# Nanobody substitutions against a bacterial CENP-V/GFA domain-containing protein

A loop arginine stands out among the mostly uncharged residues at this site on the target, a bacterial CENP-V/GFA domain-containing protein. Its backbone offers a hydrogen bond, while leucine, valine and isoleucine side chains provide a nonpolar surface. All structures and outcomes here are predicted by a model, and none has been tested experimentally.

Target sequence: MSDFTLEGGCQCGAIRYRLTAPPLMAYACHCSECRRTTASAFGVSCAVLQDTMEITRGTLKRIDWEVESGAHRYGEFCGACGSRIRNGDVPSRGVFSLRAGTLDDQQWAEPVAHTWLSSKVGWFSVPDDALTFDAQPTDYTPIIEAYQKRRGLA

Starting nanobody: QVKLEESGGGLVQAGGSLRLSCAASERSVVKYDMAWFRQAPGAEREFVAVIYSYYGGTYYADSVKGRFTISRDNAKVTVYLQMNNLKREDTAVYFCAVGKVTNFSVDEDEFDYWGQGTQVTVSS

Modelled complex:
Amino acid sequence: MSDFTLEGGCQCGAIRYRLTAPPLMAYACHCSECRRTTASAFGVSCAVLQDTMEITRGTLKRIDWEVESGAHRYGEFCGACGSRIRNGDVPSRGVFSLRAGTLDDQQWAEPVAHTWLSSKVGWFSVPDDALTFDAQPTDYTPIIEAYQKRRGLA
Amino acid sequence: QVKLEESGGGLVQAGGSLRLSCAASERSVVKYDMAWFRQAPGAEREFVAVIYSYYGGTYYADSVKGRFTISRDNAKVTVYLQMNNLKREDTAVYFCAVGKVTNFSVDEDEFDYWGQGTQVTVSS
Repeated sequence: MSDFTLEGGCQCGAIRYRLTAPPLMAYACHCSECRRTTASAFGVSCAVLQDTMEITRGTLKRIDWEVESGAHRYGEFCGACGSRIRNGDVPSRGVFSLRAGTLDDQQWAEPVAHTWLSSKVGWFSVPDDALTFDAQPTDYTPIIEAYQKRRGLA
Repeated sequence: QVKLEESGGGLVQAGGSLRLSCAASERSVVKYDMAWFRQAPGAEREFVAVIYSYYGGTYYADSVKGRFTISRDNAKVTVYLQMNNLKREDTAVYFCAVGKVTNFSVDEDEFDYWGQGTQVTVSS
């Protein structure tokens, strides 16, 4: 990945970032937490290795919370406009869940998989060619491979 | 049947260095995430470092960040842990682990294959 670059940022421009490697995958999560944090029917995210994402302008603000299972999560956002940039787990797992709508080039945001369909709103229909999961996937390999193929990386 | 064999442990003075190796019996392991865990006497086994199968991504426990480096050689089907500036708190049995699926987890329950461990003892 000698010179890969992909940029994005918040609504107001106070936060900018750069990816130095492609996302591992893009997916849509239909769980109730993702609906609430995005104020939408589902959240679209890219899984990104933390070492490949650089903040190039501004400093993210952070909020932490615990879900009902006891897992600890965090979200990072622009303090000026509120745009959520990325989420992660505590302890960190070396991967960010990047809010895909913040990418400048939206080709990279197209989800190949829809997860947590057991919580999907009734008025949305999943594309016929998407990988589907009723809950959290236990193996992301099929999703990563489908994404790499769609983006011409494999 | 994947078998993992650690080597490189031993006795070292505080501030010293050691390099651990973990050789895998099957080439299929190059497609998997590889990790090091450690267990001190009387303690639970804890995560040390992982190297993911994609893009060479790594992640480290806070206690070792900046001092330890995980790497791998896919031709030799071997994962390494370079440990620098060792401290007494690093004394433990170090285990190599391999996870068959990609789920970006550092929890030990998500790793399928384990070595027997190699002892690292840091003296002052």

Numbering runs sequentially along each chain, without an antibody scheme. The binder initially engages the target through CDR2 and CDR3. Each step makes substitutions in the parent sequence, meaning the best binder so far.

## Step 1: Y52W + Y54K + Y59W + N103E

In CDR2, Y52 hydrogen-bonds to the target's R93 backbone, Y54 rests against target L24 and I144, and Y59 lies along target S92, R93 and G94, bonding to the S92 backbone. CDR3's N103 grazes target T138 and Y140.

The variant is far inferior by the score and has no reliable pose. Bulkier rings may fit poorly, or lysine may be ill suited to the nonpolar patch.

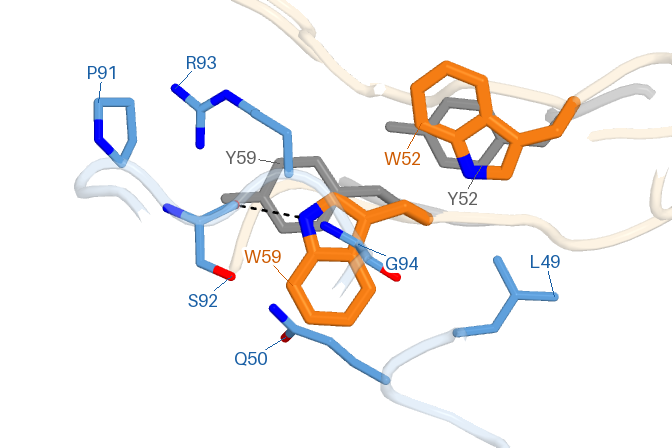
Y59W and Y52W near target L49, S92, R93 and G94, with old side chains gray, new ones orange and target residues blue. The close-ups each come from a single predicted structure, whose polar contacts are dashed; only those that persist from model to model count as bonds in the text.

## Step 2: T58Q + Y59N

CDR2's T58 only brushes target D51, while Y59 covers the target's S92–G94 loop.

By the model, this variant is much less likely to bind, and its placement is uncertain. Losing the broad tyrosine ring is a plausible cause, although T58Q may contribute.

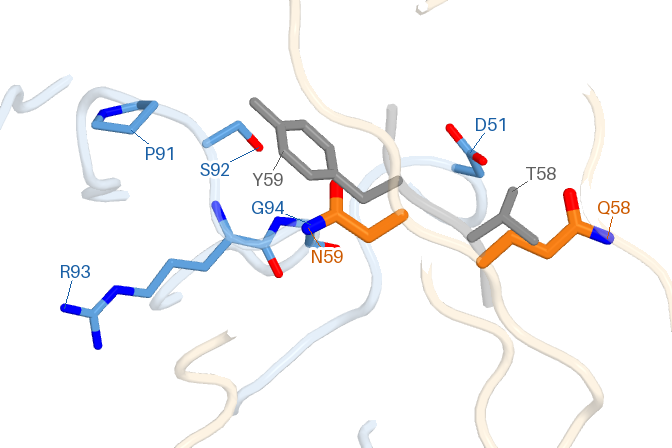
Y59N and T58Q beside target D51, S92, R93 and G94.

## Step 3: Y54M + Y55F

Y54 touches target L24 and I144. Its CDR2 neighbor Y55 nestles among target M1, A21, P22, L24 and L49 and hydrogen-bonds to Q148.

The modelled interaction gets much weaker, with no dependable pose. Both replacements are nonpolar, which suggests that hydrophobicity alone is not enough for this pair.

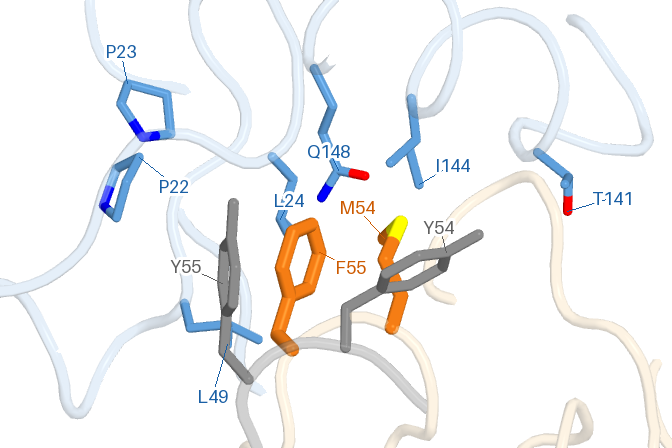
Y55F and Y54M laid onto the parent's pose, near target L24, L49, I144 and Q148.

## Step 4: Y54I + Y55R + F104Y + V106T

Y54 and Y55 share target L24 with CDR3's F104, which also meets target V95, Y140 and I144. Binder V106 skims target S92 and R93.

These substitutions are expected to reduce affinity. I54 contacts target T141 and I144 but not L24. R55 keeps L24 and bonds to the target's P22 and P23 backbones, giving up the tyrosine's other contacts. Y104 gains a backbone hydrogen bond to target R93 but loses Y140, and T106 grazes target S92. The new polar contacts probably fail to repay the lost packing.

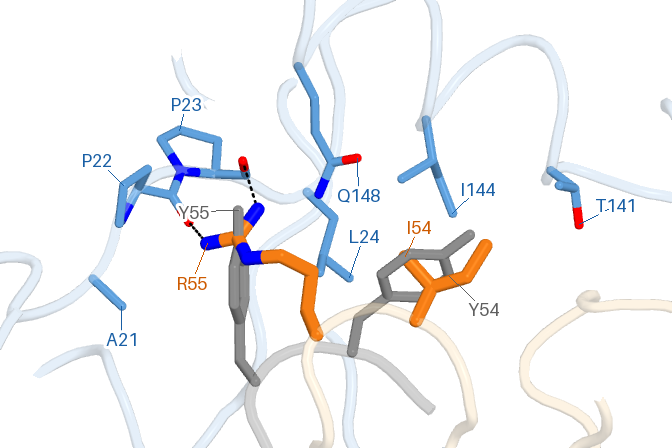
Y55R and Y54I with target P22, P23, L24, T141 and I144.

## Step 5: Y52R + Y54F + Y59L + F104L

Y52 and Y59 hold the target loop around R93, while Y54 and F104 both cover target L24 and I144.

By the score, the result is far inferior. The model cannot place it confidently, perhaps because three aromatic rings disappear at once.

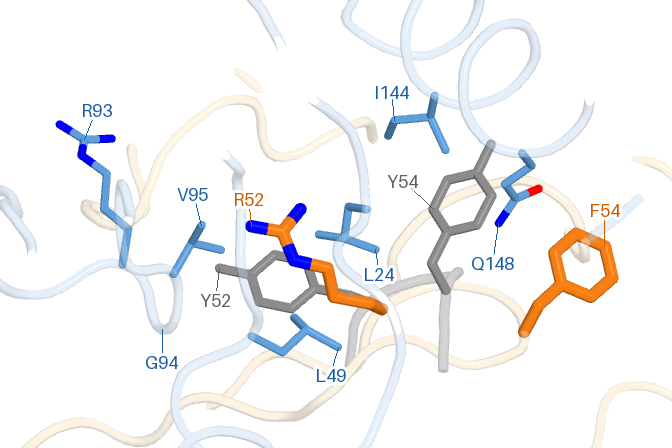
Y54F and Y52R superposed on the parent's pose, near target L24, R93 and I144.

## Step 6: Y52I + Y55S + Y59A + D107Y

The three CDR2 tyrosines contact the target's R93 loop and the surface around L24 and L49. D107 in CDR3 has no lasting target contact.

Predicted affinity drops sharply, and no clear pose emerges. Serine and alanine are probably too small to cover what the tyrosines cover.

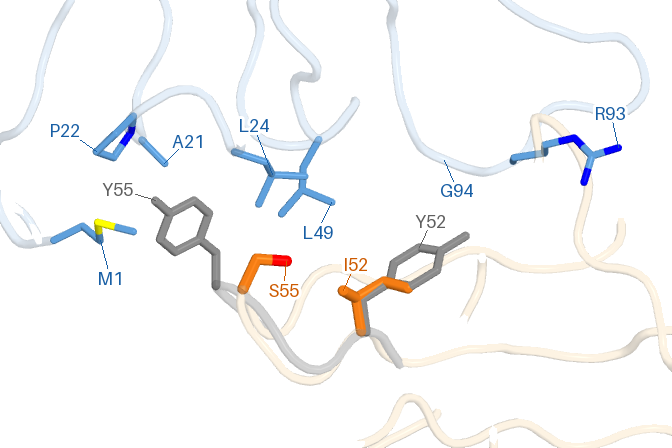
Y55S and Y52I laid onto the parent's pose, with target P22, L24, L49 and R93.

## Step 7: V101K

V101 in CDR3 sits against the target's acidic D139.

This substitution is expected to enhance affinity greatly, and it enters the parent sequence. K101 still leans on D139. Binder T102 gains a backbone hydrogen bond to target T141 and packing against I144, and binder N103 bonds to the target's T138 backbone. Binder Y59 loses its packing on target S92. A positive charge near D139 plausibly helps seat CDR3, although no salt bridge is identified.

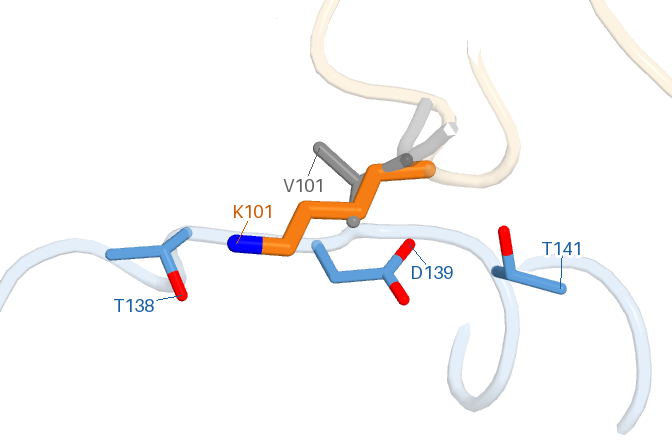
V101K beside target T138, D139 and T141.

## Step 8: T58L + Y59F

In the new parent sequence, T58 lightly touches target D51 and G94, and Y59 rests on target R93 and G94.

The modelled interaction becomes much weaker. Yet L58 makes a backbone hydrogen bond to target D51, F59 covers target S92 through G94, and further contacts appear elsewhere. The contacts do not explain this loss.

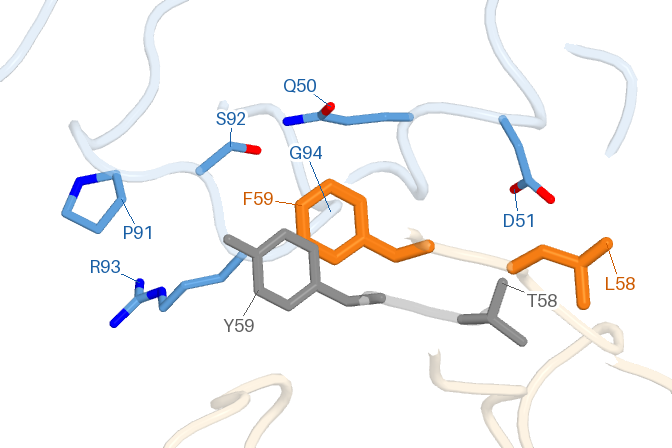
Y59F and T58L near target D51, S92, R93 and G94.

## Step 9: G57F + K101H + T102L + F104L

CDR2's G57 grazes target L49, and K101 contacts target D139. T102 bonds through its backbone to target D139, Y140 and T141 and touches I144. F104 covers target L24, V95 and Y140, with a backbone bond to R93.

Binding is far less likely by the model, which finds no trustworthy pose. The substitutions may unseat CDR3, or a ring at position 57 may crowd CDR2.

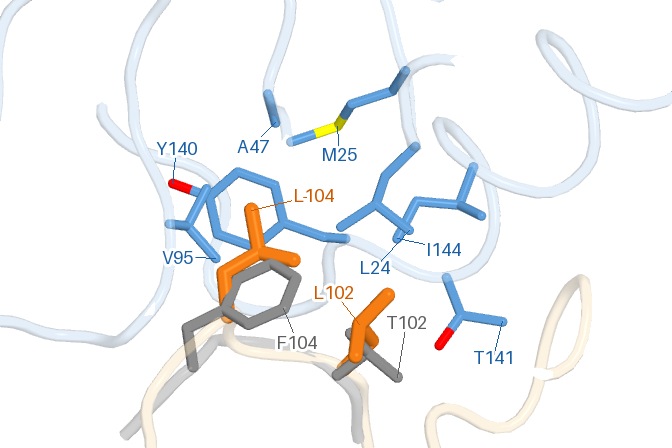
F104L and T102L among target L24, V95, Y140, T141 and I144.

## Step 10: Y54R + Y55F + G57D + N103Y

Y54 and Y55 cover target L24 and its surroundings, and G57 lies near target L49. N103 bonds to the target's T138 backbone and leans on Y140.

This combination is far inferior by the score, with its pose unresolved. Placing two charges beside nonpolar surface is one possible cost.

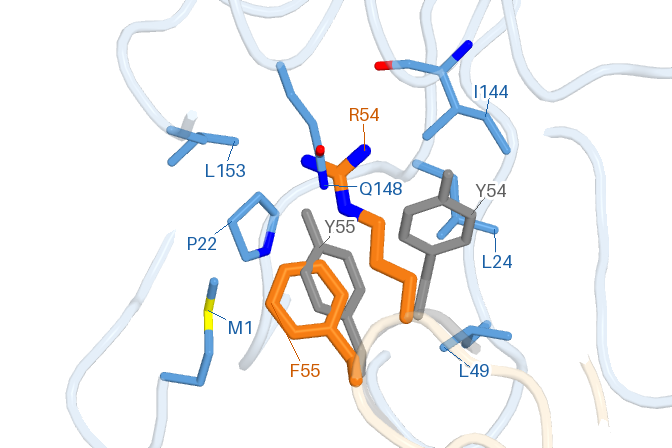
Y55F and Y54R overlaid on the parent's pose, near target P22, L24, L49 and I144.

## Step 11: Y52S + Y54P

Y52 supplies a hydrogen bond to the target's R93 backbone, and Y54 spans target L24 and I144.

A large reduction in affinity is expected, and no convincing pose is found. Serine probably lacks the reach for that bond, while proline removes an aromatic surface and may distort CDR2.

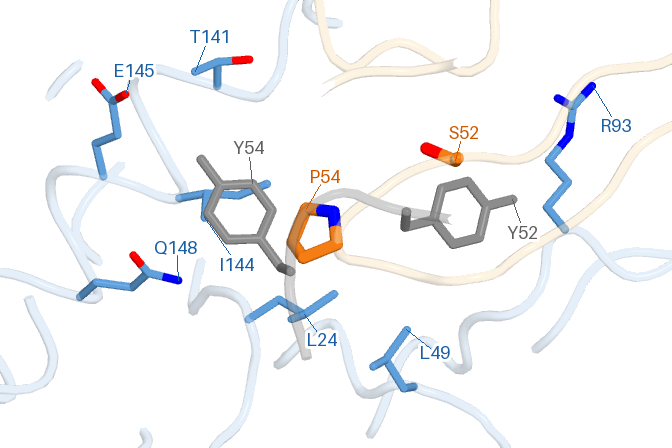
Y54P and Y52S with target L24, R93 and I144.

## Step 12: Y52I + Y59F

Y52 bonds to the target's R93 backbone, while Y59 lies against R93 and G94.

The model finds this variant much less likely to bind. F59 keeps the packing, but I52 loses the bond and merely brushes target L49. Binder Y54, N103 and F104 also lose contacts, so the missing Y52 bond may loosen the wider interface, though Y59F could share the blame.

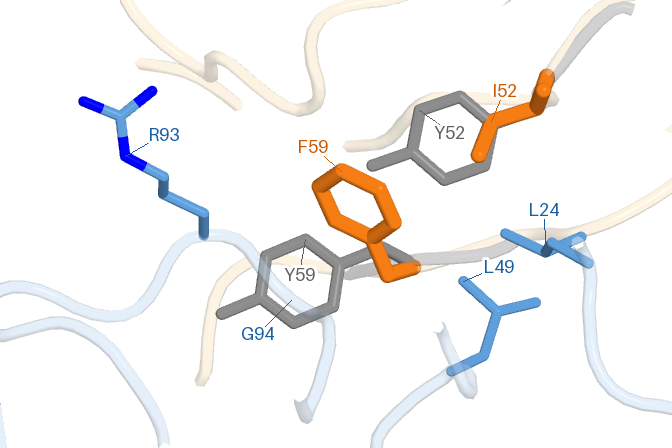
Y59F and Y52I, with the old binder laid onto the new pose, near target L24, L49, R93 and G94.

## Step 13: S53R + V106I

S53 in CDR2 has no consistent target contact. V106 in CDR3 touches target R93.

The pair is superior by the score, and both substitutions are carried forward. R53 just reaches target T141, and I106 stays against target R93. Binder T102 trades its backbone bond to T141 for a side-chain one. Isoleucine may fit the arginine's aliphatic stem better, but neither substitution is tested alone.

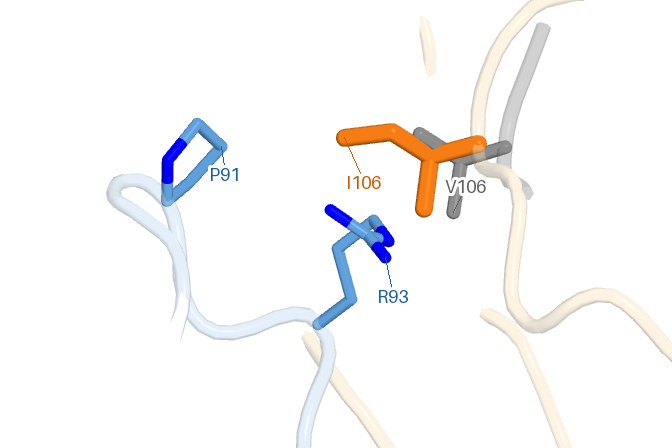
V106I beside target P91 and R93.

## Step 14: R53K + Y54P + Y55H + K101Y

R53 skims target T141, Y54 meets target L24 and I144, and Y55 covers target A21, P22, L24 and L49. K101 adjoins target D139.

The modelled interaction weakens greatly, leaving no reliable pose. Losing both tyrosines and the charge near D139 may disturb both binding loops.

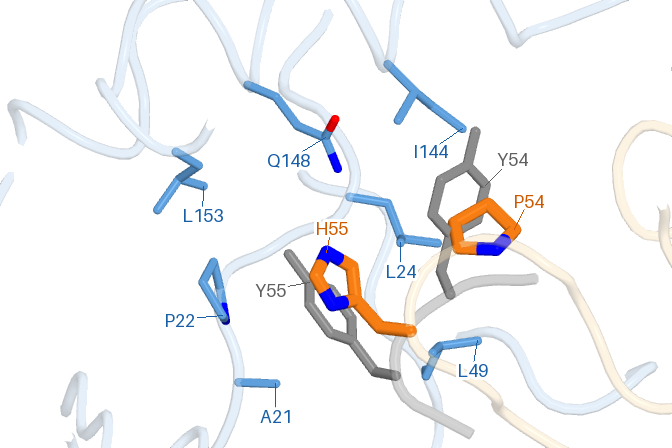
Y55H and Y54P placed on the parent's pose, with target P22, L24, L49 and I144.

## Step 15: V30S + G56N + G99L + N103S

V30 in CDR1, G56 in CDR2 and G99 in CDR3 make no persistent target contacts. N103 bonds to the target's T138 backbone and rests on Y140.

The modelled interaction gets stronger, and this variant becomes the parent sequence. S30, N56 and L99 still lack steady contacts, and S103 only grazes target R93, T138 and Y140. Binder Y52 gains packing on target R93, and Y55 gains contact with target M1 and a bond to the P22 backbone, while T102 loses target I144. The benefit may be indirect, through loop shape.

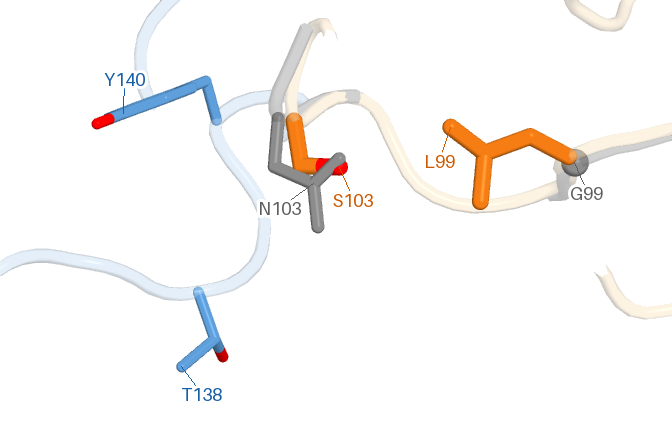
N103S and G99L with target T138 and Y140.

## Step 16: Y52R + N56G + K101T + T102I

Y52 touches target L49 and R93 and bonds to the R93 backbone. N56 has no stable contact, and K101 meets target D139. T102 hydrogen-bonds to target D139, Y140 and T141.

The variant is far inferior by the score. R52 keeps the bond but loses the packing, and T101 touches D139 without a positive charge. I102 lies against target Y140, T141 and I144 but bonds only to Y140, and binder Y55 sheds contacts. Poorer polar pairing in CDR3 and thinner CDR2 packing may both contribute.

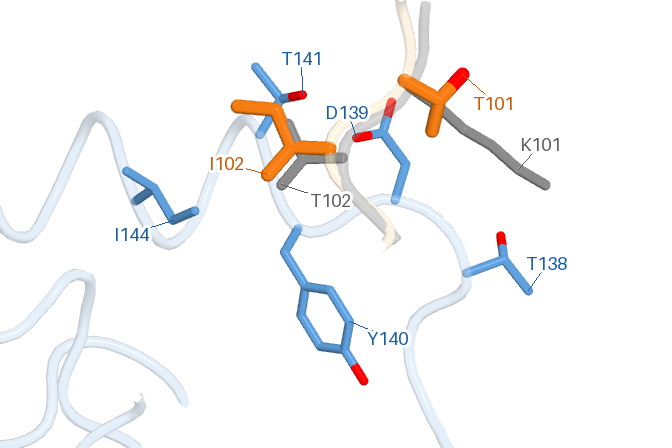
T102I and K101T near target D139, Y140, T141 and I144.

## The resulting design

The best design comes from step 15 and carries V30S + S53R + G56N + G99L + V101K + N103S + V106I. It is far superior to the start by the score, and its interface is predicted with confidence.

Final sequence: QVKLEESGGGLVQAGGSLRLSCAASERSVSKYDMAWFRQAPGAEREFVAVIYRYYNGTYYADSVKGRFTISRDNAKVTVYLQMNNLKREDTAVYFCAVLKKTSFSIDEDEFDYWGQGTQVTVSS

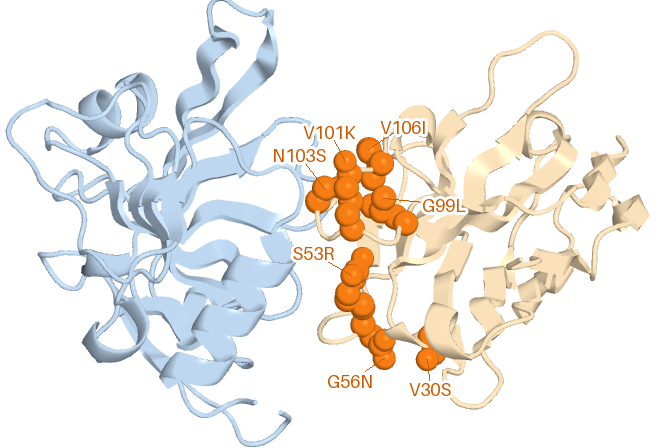
The final complex, with the target pale blue, the binder pale orange and side chains that differ from the start as orange spheres.

## What this target wants from a binder

The predictions favor an aromatic core. Binder Y54, Y55 and F104 surround target L24 and reach L49, V95, Y140 and I144. Binder Y52 and Y59 hold the target's R93 loop, with Y52 bonding to its backbone, while the backbone of binder T58 bonds to target D51.

In CDR3, they favor lysine at 101 beside target D139, the only substitution whose benefit is isolated. Threonine at 102 supplies hydrogen bonds along target D139–T141, and an aliphatic residue at 106 rests on target R93. The other predicted gains come from grouped substitutions at or beyond the interface rim.

The predictions argue against replacing the core aromatics with small, charged or proline residues. Even variants containing a mild tyrosine-to-phenylalanine swap fare poorly. Because those substitutions always come with others, the evidence supports preserving the aromatic set as a whole, without showing that each member is indispensable.